Changing a minibinder against a Pseudomonas exclusion-determining protein

The target is the exclusion-determining protein from the Pseudomonas syringae group, possibly a single domain of it.

Target sequence: MLNDTTDALRDPAYFSPGEGYEFFQQNAGKYLGIDTRNGTILYVHRIRKGQVDVVALTMDDWTNCEVEGTNIFRLYTKYSDVPRLEIKTPWAERWYDTIGAMKHKQYSTPRPFSMYVAEHIEKLERDNNIHIPKVS

Starting binder and first baseline: SRLRASILAALRRLQRSGRNFLEDFRRFNREMQRIVREGLEEVGEEDEELRAGLEEILRMLENEGQRAQDDPAAAFRFFNKLFDVIMDVLDRLQ

The two are predicted to dock like this:
């Protein structure tokens, strides 16, 4: 489920995080990935069977992040529906430093990342028989 | 608890590994096995979920962890997989 969703959204021009910049928190049904070349971030949360939240971010879509106790990474978004993302990962401190540096860099994708993800969500829902609510 | 602190300390040492990840992983594998074995001697039989978590950590380290000790990529993937199991145990030890 998480792997199917994330694999469907991988593309070198949009979202292809390097080793150490993505993590599957399987016990919570969560994924977070950071593409440090394209400046894109993907969060996936399987809440229950057939219900999967997908949040696509670029650098302009979030305000700040924090780390709790070295293992909890939080990202505060500008989306009112999803004001905060949280994941337990061994790489939280590395991500905090990396994403802070990314804030000051310019990135682009061939088309807006959110548009790319939205187009693929319709295909994901069909192919996997799941519902992915739109984020506002 | 002393067990929780020991597990967390071993975890943090590997998380901070740099160029020598494989060597640090081998040390982590040995150290975590020792910590978990000592913990199993101290944890009461009544806490079945805690014991099962500790036993699973030990089983993973002795099998998949042992097989991964010669390949940095395998060690990295194994550690990411093991992390969830360790965190469940740490949460239970609060």
């Amino acid at each position: 489920m998480l792997n199917d969703t994330t694999d469907a959204l991988r593309d070198p021009a949009y979202f292809s995080p390097g080793e150490g910049y993505e993590f599957f928190q399987q016990n919570a049904g969560k994924y977070l990935g950071i593409d440090t070349r394209n400046g894109t971030i993907l969060y996936v949360h399987r809440i229950r069977k057939g219900q999967v939240d997908v949040v696509a971010l670029t650098m302009d879509d979030w305000t700040n992040c924090e780390v709790e106790g070295t293992n909890i990474f939080r990202l505060y978004t500008k989306y009112s529906d999803v004001p905060r993302l949280e994941i337990k990962t061994p790489w939280a401190e590395r991500w905090y430093d990396t994403i802070g540096a990314m804030k000051h860099k310019q990135y682009s994708t061939p088309r807006p990342f959110s548009m790319y993800v939205a187009e693929h969500i319709e295909k994901l829902e069909r192919d996997n028989n799941i519902h992915i609510p739109k984020v506002s | 608890s002393r067990l929780r602190a020991s597990i967390l300390a071993a975890l943090r040492r590997l998380q901070r590994s740099g160029r020598n990840f494989l060597e640090d992983f081998r040390r982590f594998n040995r150290e975590m096995q020792r910590i978990v074995r000592e913990g199993l001697e101290e944890v009461g039989e009544e806490d079945e979920e805690l014991r099962a978590g500790l036993e699973e950590i030990l089983r993973m380290l002795e099998n998949e962890g042992q097989r991964a000790q010669d390949d940095p990529a395998a060690a990295f993937r194994f550690f990411n997989k093991l992390f969830d199991v360790i965190m469940d145990v740490l949460d239970r030890l609060q």

All structures and binding effects here are computed predictions, not measurements.

1. What is the effect on affinity of changing the binder's glutamine 15 to tryptophan and phenylalanine 83 to lysine? Result: Predicted affinity drops sharply, so the baseline stays. Gln15, on helix 1, hydrogen-bonds to the target's Asn71 and Pro90 backbone. Phe83, on helix 4, rests against target Phe23, Asn71, Thr89 and Pro90. The mutant has no reliable docking position, perhaps because extra bulk and a charge land on the same patch.

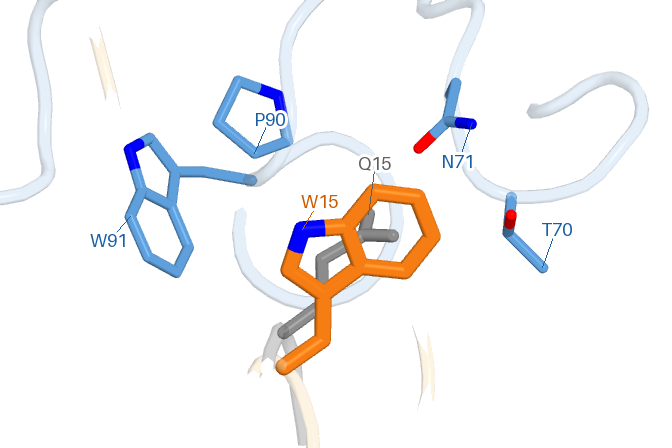
Glutamine 15 to tryptophan, overlaid on the baseline pose near target Asn71, Pro90 and Trp91, with the old side chain gray, the new one orange and target residues blue. These views use one predicted model apiece and draw its polar contacts as dashes; some don't hold up in repeat predictions, and the text doesn't count them.

2. Do arginine 16 to glutamate and phenylalanine 76 to lysine make this a better binder? Result: No, a far worse one in the prediction, and both are dropped. Arg16 only grazes the target's Glu93, but glutamate would set like charges together. On helix 4, lysine removes a ring that covers target Glu19, Gly20 and Trp91. Either could explain the loss.

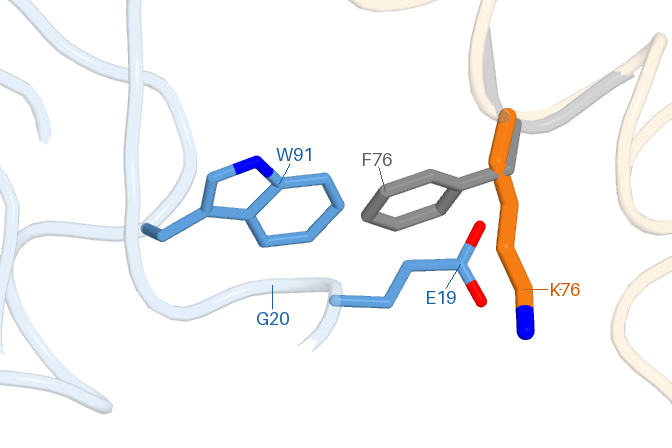
Phenylalanine 76 to lysine, overlaid on the baseline pose beside target Glu19, Gly20 and Trp91.

3. Do arginine 12 to lysine, glutamine 15 to lysine and phenylalanine 79 to glycine help or hurt? Result: They hurt predicted binding badly, and the baseline stands. Arg12, on helix 1, just brushes the target's Thr70, so the other replacements look more suspect. Lysine cannot copy all of Gln15's hydrogen bonding, and glycine strips helix 4 of a ring lying against target Pro90 and Trp91.

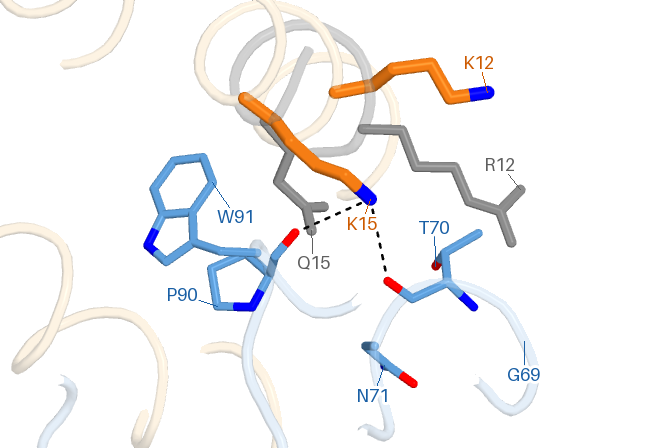
Glutamine 15 to lysine and arginine 12 to lysine, near target Thr70, Asn71 and Pro90.

4. With leucine 11 to isoleucine, phenylalanine 79 to tryptophan and phenylalanine 83 to tyrosine, which way does binding move? Result: Steeply downward in the model, so none is kept. Leu11 has no lasting contact with the target, while both phenylalanines touch its Pro90. Enlarging two neighboring rings may crowd that spot, though this mutant cannot single out either one.

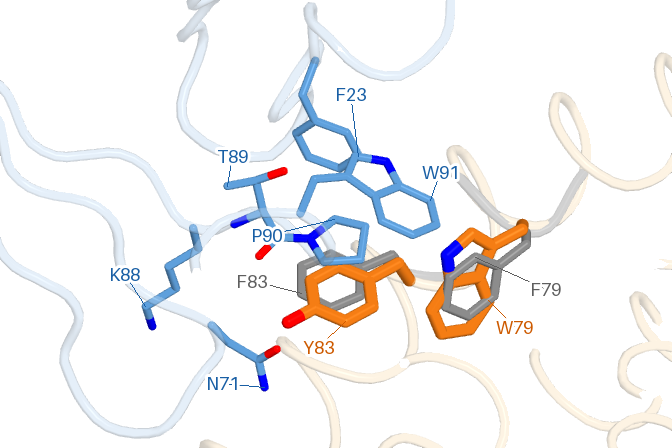
Phenylalanine 83 to tyrosine and phenylalanine 79 to tryptophan, overlaid on the baseline pose around target Phe23, Pro90 and Trp91.

5. How do arginine 12 to lysine and aspartate 88 to arginine look for binding? Result: Very poor, with a large predicted loss, and the pair is discarded. The first replacement keeps its charge at a marginal contact. The second puts a long, positive side chain where the binder's Asp88 hydrogen-bonds to the target's Asn27, and it may fit badly there.

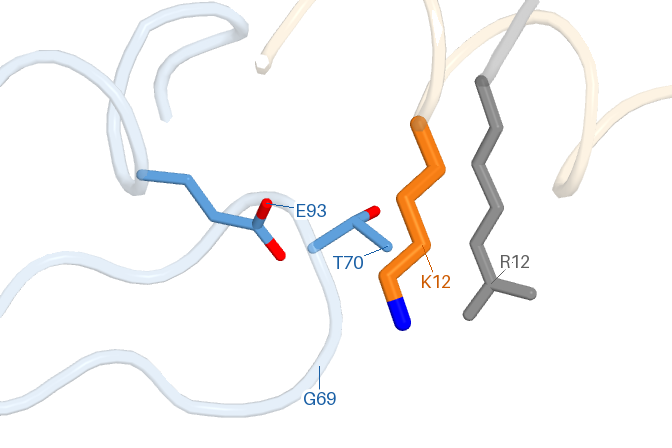
Arginine 12 to lysine, near target Gly69, Thr70 and Glu93.

6. Do phenylalanine 79 to leucine and aspartate 88 to glycine strengthen the binder's hold? Result: No, the computed hold is much weaker, and the baseline remains. Leucine is hydrophobic but offers the target's Pro90 and Trp91 no flat face. Glycine has no side chain to reach target Asn27 and may also loosen helix 4.

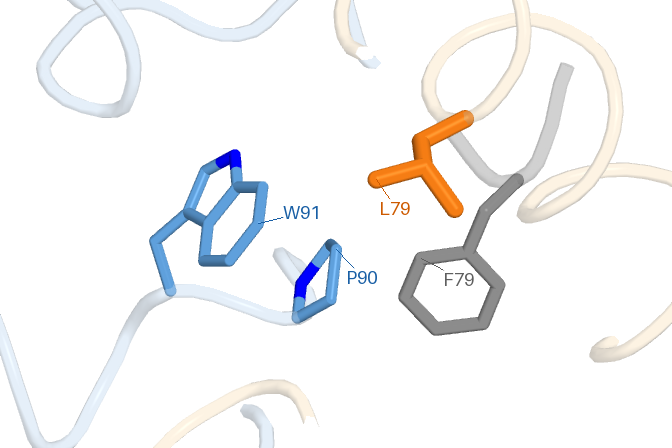
Phenylalanine 79 to leucine, against target Pro90 and Trp91.

7. What do leucine 11 to valine and phenylalanine 83 to proline do to affinity? Result: Predicted affinity falls a long way, and neither carries forward. Proline is the likelier cause, since it removes the ring spanning the target's Phe23, Asn71, Thr89 and Pro90 and tends to kink a helix. Leu11 makes no steady target contact to lose.

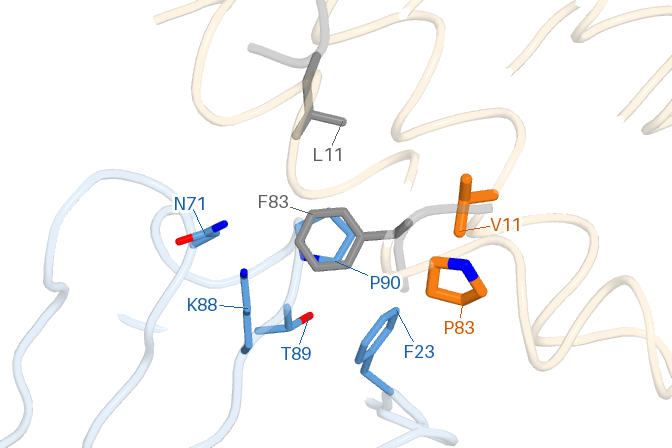
Phenylalanine 83 to proline and leucine 11 to valine, with target Phe23, Asn71, Thr89 and Pro90.

8. Is the binder better with arginine 19 to proline, alanine 73 to serine and aspartate 88 to asparagine? Result: Yes, far better by prediction, and this mutant becomes the baseline. Ser73, on helix 4, gains a hydrogen bond to the target's Glu19, whose carboxylate suits a hydroxyl. The binder's Pro19 makes no steady target contact but might stiffen its loop. Meanwhile Asn88 lets go of target Asn27, and Phe83 of target Phe23, so the contacts only partly explain the gain.

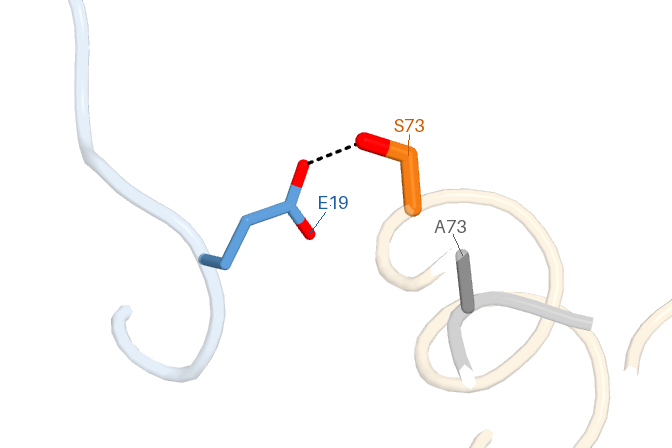
Alanine 73 to serine, beside target Glu19.

9. Do glutamine 15 to methionine and phenylalanine 79 to tyrosine help binding or hurt it? Result: They hurt it greatly in the model, leaving mutant 8 as the baseline. Methionine keeps glutamine's length without its hydrogen bonds to the target's Asn71 and Pro90. Tyrosine brings a hydroxyl to the contact with target Pro90 and Trp91, where it may lack room or a partner.

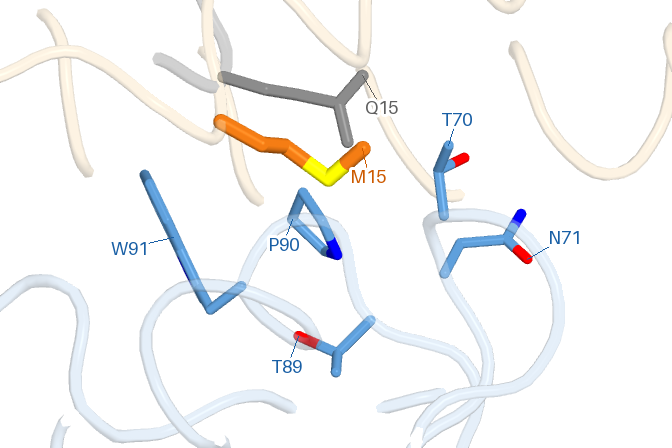
Glutamine 15 to methionine, near target Asn71, Thr89, Pro90 and Trp91.

10. In which direction do phenylalanine 79 to tryptophan and asparagine 80 to isoleucine shift binding? Result: Far downward, as computed, and both are set aside. Asn80 touches the target's Phe23 and hydrogen-bonds to its Trp91, a bond isoleucine's side chain cannot make. A larger ring next door could further disturb the fit around that tryptophan.

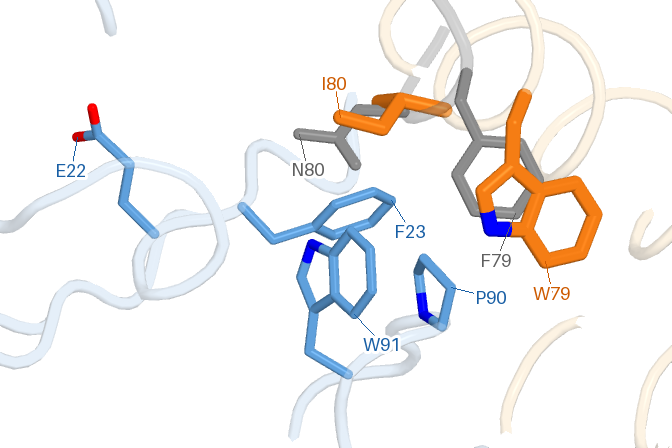
Asparagine 80 to isoleucine and phenylalanine 79 to tryptophan, beside target Phe23, Pro90 and Trp91.

11. What is the outlook for serine 73 to phenylalanine with phenylalanine 79 to tyrosine? Result: Poor, as predicted binding deteriorates severely, and the baseline holds. Phenylalanine trades the hydrogen bond to the target's Glu19 for a greasy ring beside a charge. Tyr79 also appeared in mutant 9, so it may share the blame.

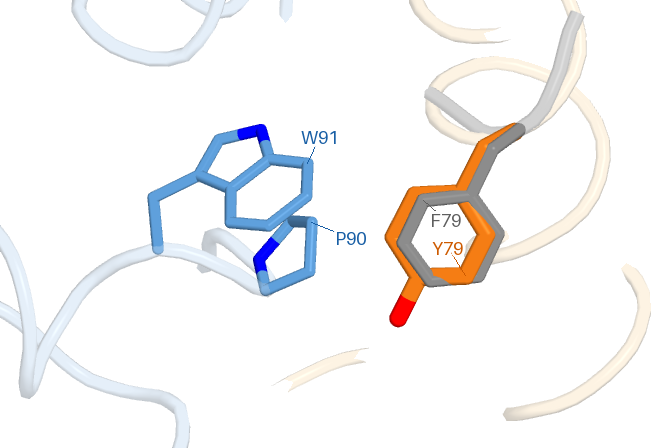
Phenylalanine 79 to tyrosine, overlaid on the baseline pose at target Pro90 and Trp91.

12. Is the grip stronger with phenylalanine 76 to lysine, phenylalanine 79 to isoleucine and phenylalanine 83 to valine? Result: No, it is predicted to be far weaker, and all three are dropped. These rings line one face of helix 4, covering the target from Glu19 across Trp91 and Pro90 to Asn71. A flexible cation and two smaller branched side chains probably cannot fill that space.

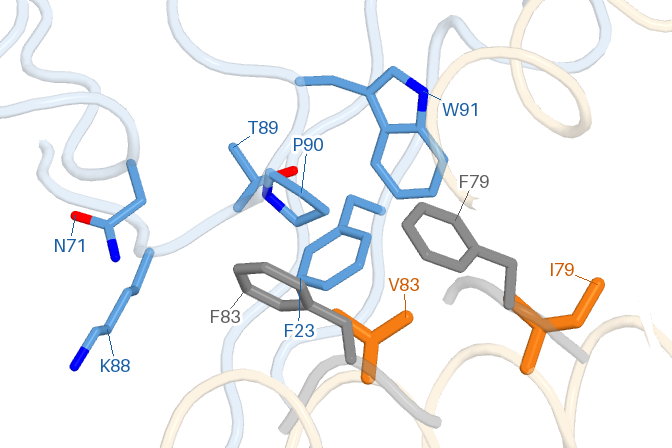
Phenylalanine 83 to valine and phenylalanine 79 to isoleucine, facing target Phe23, Asn71, Pro90 and Trp91.

13. How does affinity respond to glutamine 15 to glutamate and phenylalanine 21 to isoleucine? Result: Computed affinity decreases sharply, so the baseline is unchanged. Glutamate keeps Gln15's shape but cannot donate a hydrogen bond to the backbone of target Pro90, and its charge may be costly to bury. Phe21, on helix 2, only skims target Trp91 but might support the binder's fold.

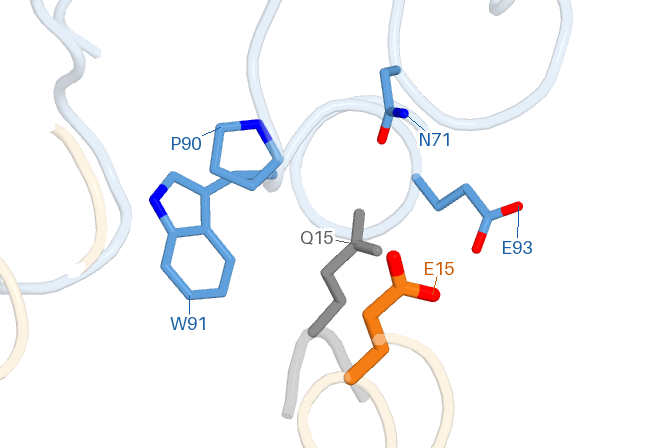
Glutamine 15 to glutamate, overlaid on the baseline pose near target Asn71, Pro90 and Glu93.

14. Do serine 17 to aspartate and methionine 87 to serine make a better binder? Result: No, the model finds a much worse one, and neither is retained. Ser17, in a loop, bonds to the target's Arg94 through its backbone, which aspartate could also do, so that contact explains little. Serine at 87 is probably too short to lie against target Lys88 as methionine does.

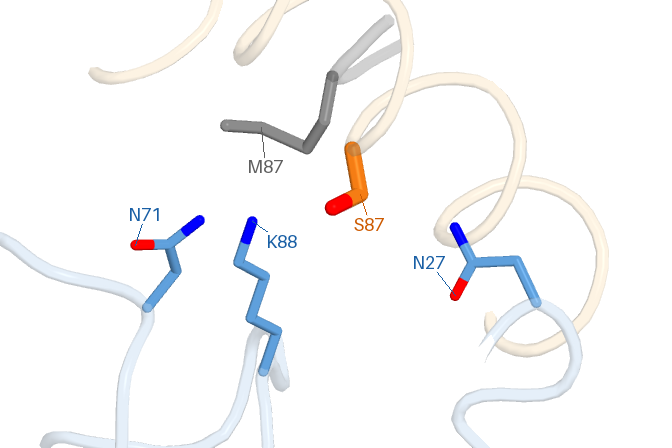
Methionine 87 to serine, near target Asn27, Asn71 and Lys88.

15. Does pairing arginine 12 to asparagine with serine 73 to asparagine help or hurt? Result: It hurts predicted binding heavily, and the baseline stays. Position 12 loses a positive charge and its reach toward the target's Thr70. Asparagine at 73 could still donate a hydrogen bond to target Glu19, so the contacts give no clear reason for so large a loss.

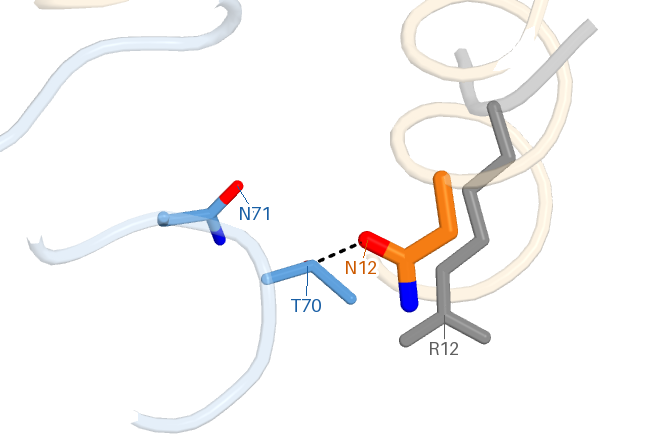
Arginine 12 to asparagine, beside target Thr70 and Asn71.

16. For glutamine 15 to alanine with phenylalanine 83 to tyrosine, which way does binding go? Result: Upward in the prediction, making this the new baseline. Ala15 gives up glutamine's hydrogen bonds and nestles against the target's Pro90 and Trp91. Tyr83 now bonds to target Asn71 and touches Phe23, Thr89 and Pro90, although the binder's Met87 leaves target Lys88. Tyr83 was also in mutant 4, so its neighbors may matter, with alanine perhaps making room for the hydroxyl.

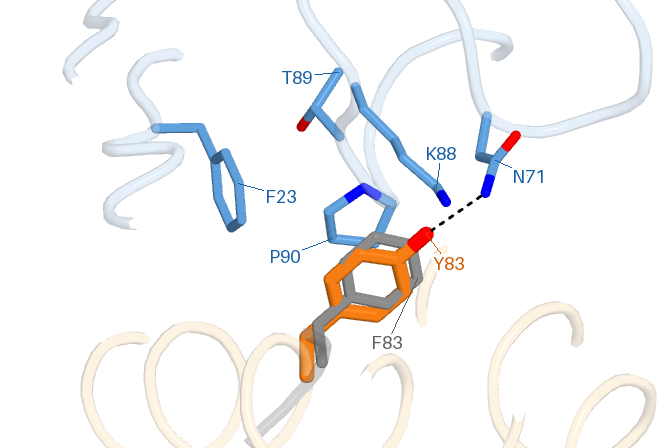
Phenylalanine 83 to tyrosine, among target Phe23, Asn71, Thr89 and Pro90.

17. How does binding look with phenylalanine 21 to valine and phenylalanine 76 to threonine? Result: Poor, with a steep predicted decline, so mutant 16 remains the baseline. Both rings touch the target's Trp91, Phe21 only lightly, and Phe76 also covers target Glu19 and Gly20. Two short side chains probably leave this surface exposed.

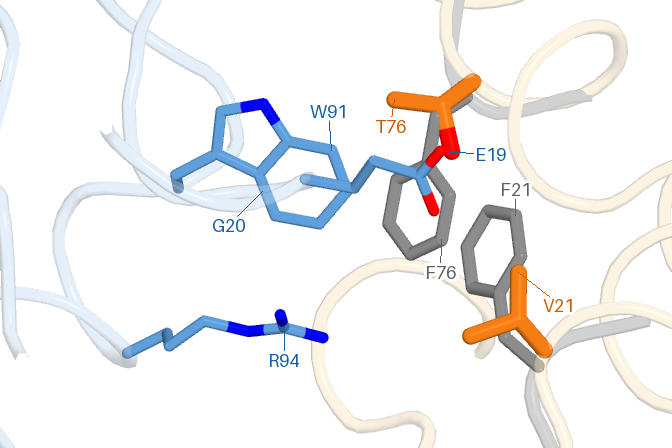
Phenylalanine 76 to threonine and phenylalanine 21 to valine, overlaid on the baseline pose near target Glu19, Gly20 and Trp91.

18. Do serine 73 to isoleucine and phenylalanine 76 to isoleucine tighten the hold on the target? Result: No, modelled binding is much weaker, and the pair is dropped. Ile73 has no hydroxyl for the target's Glu19. Ile76 stays hydrophobic, but its branched shape may sit less well than a flat ring over target Gly20 and Trp91.

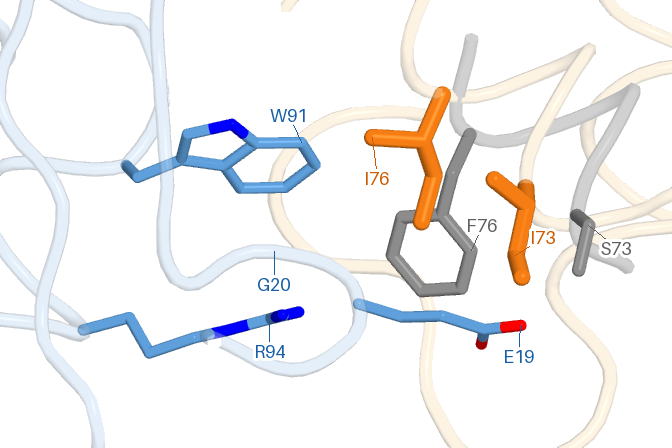
Phenylalanine 76 to isoleucine and serine 73 to isoleucine, beside target Glu19, Gly20 and Trp91.

19. What happens to affinity with phenylalanine 76 to tyrosine and tyrosine 83 to phenylalanine? Result: Predicted affinity increases, and both replacements are kept. Tyr76 preserves the ring contacts with the target's Glu19, Gly20 and Trp91. Phe83 trades the hydrogen bond to target Asn71 for simple packing and also reaches target Lys88. The binder's Asp84 gains a bond to the backbone of target Gln26. Neither replacement can be credited alone.

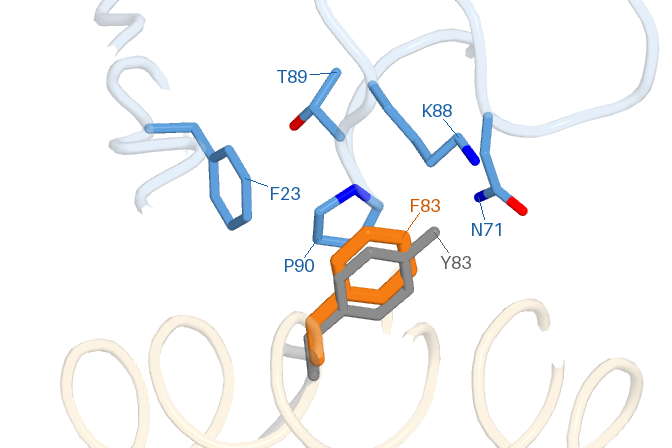
Tyrosine 83 to phenylalanine, against target Phe23, Asn71, Lys88, Thr89 and Pro90.

Mutant 19 is the best design overall, with a confidently modelled interface and far better predicted binding than the start. It differs from the starting binder by Ala15, Pro19, Ser73, Tyr76 and Asn88.

Final binder: SRLRASILAALRRLARSGPNFLEDFRRFNREMQRIVREGLEEVGEEDEELRAGLEEILRMLENEGQRAQDDPSAAYRFFNKLFDVIMNVLDRLQ

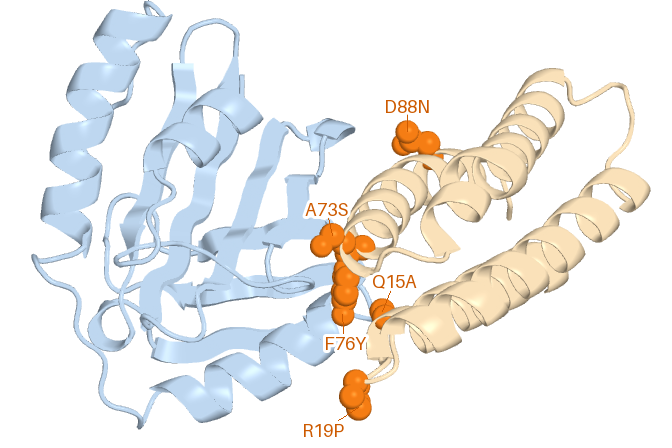
The final complex, with the target pale blue, the binder pale orange and side chains that differ from the start as orange spheres.

The predictions favor a row of aromatic rings on helix 4, wrapped around the target's Pro90 and Trp91 and extending to its Gly20 and Phe23. Binder positions 76 and 83 accept phenylalanine or tyrosine in suitable company, while every mutant that changes Phe79 fares badly. A small Ala15 and the ring of Phe21 complete the binder's cover of this patch.

Around that center, the favored design is mostly polar. Its Ser73 hydrogen-bonds to target Glu19, Asn80 to target Trp91, Asp84 to the target Gln26 backbone and Asn88, in the final model, to target Asn27. The binder's Arg12 and Arg16 form salt bridges with target Glu93, its Ser17 backbone bonds to target Arg94, and its Met87 rests on target Lys88.

The predictions argue against non-aromatic side chains at binder positions 76, 79 and 83, a larger ring at 79, bulk or charge at 15, larger residues at 73, and glycine or proline within helix 4. Because every mutant combines replacements, these preferences are inferred from groups of changes, and none is established for a single position.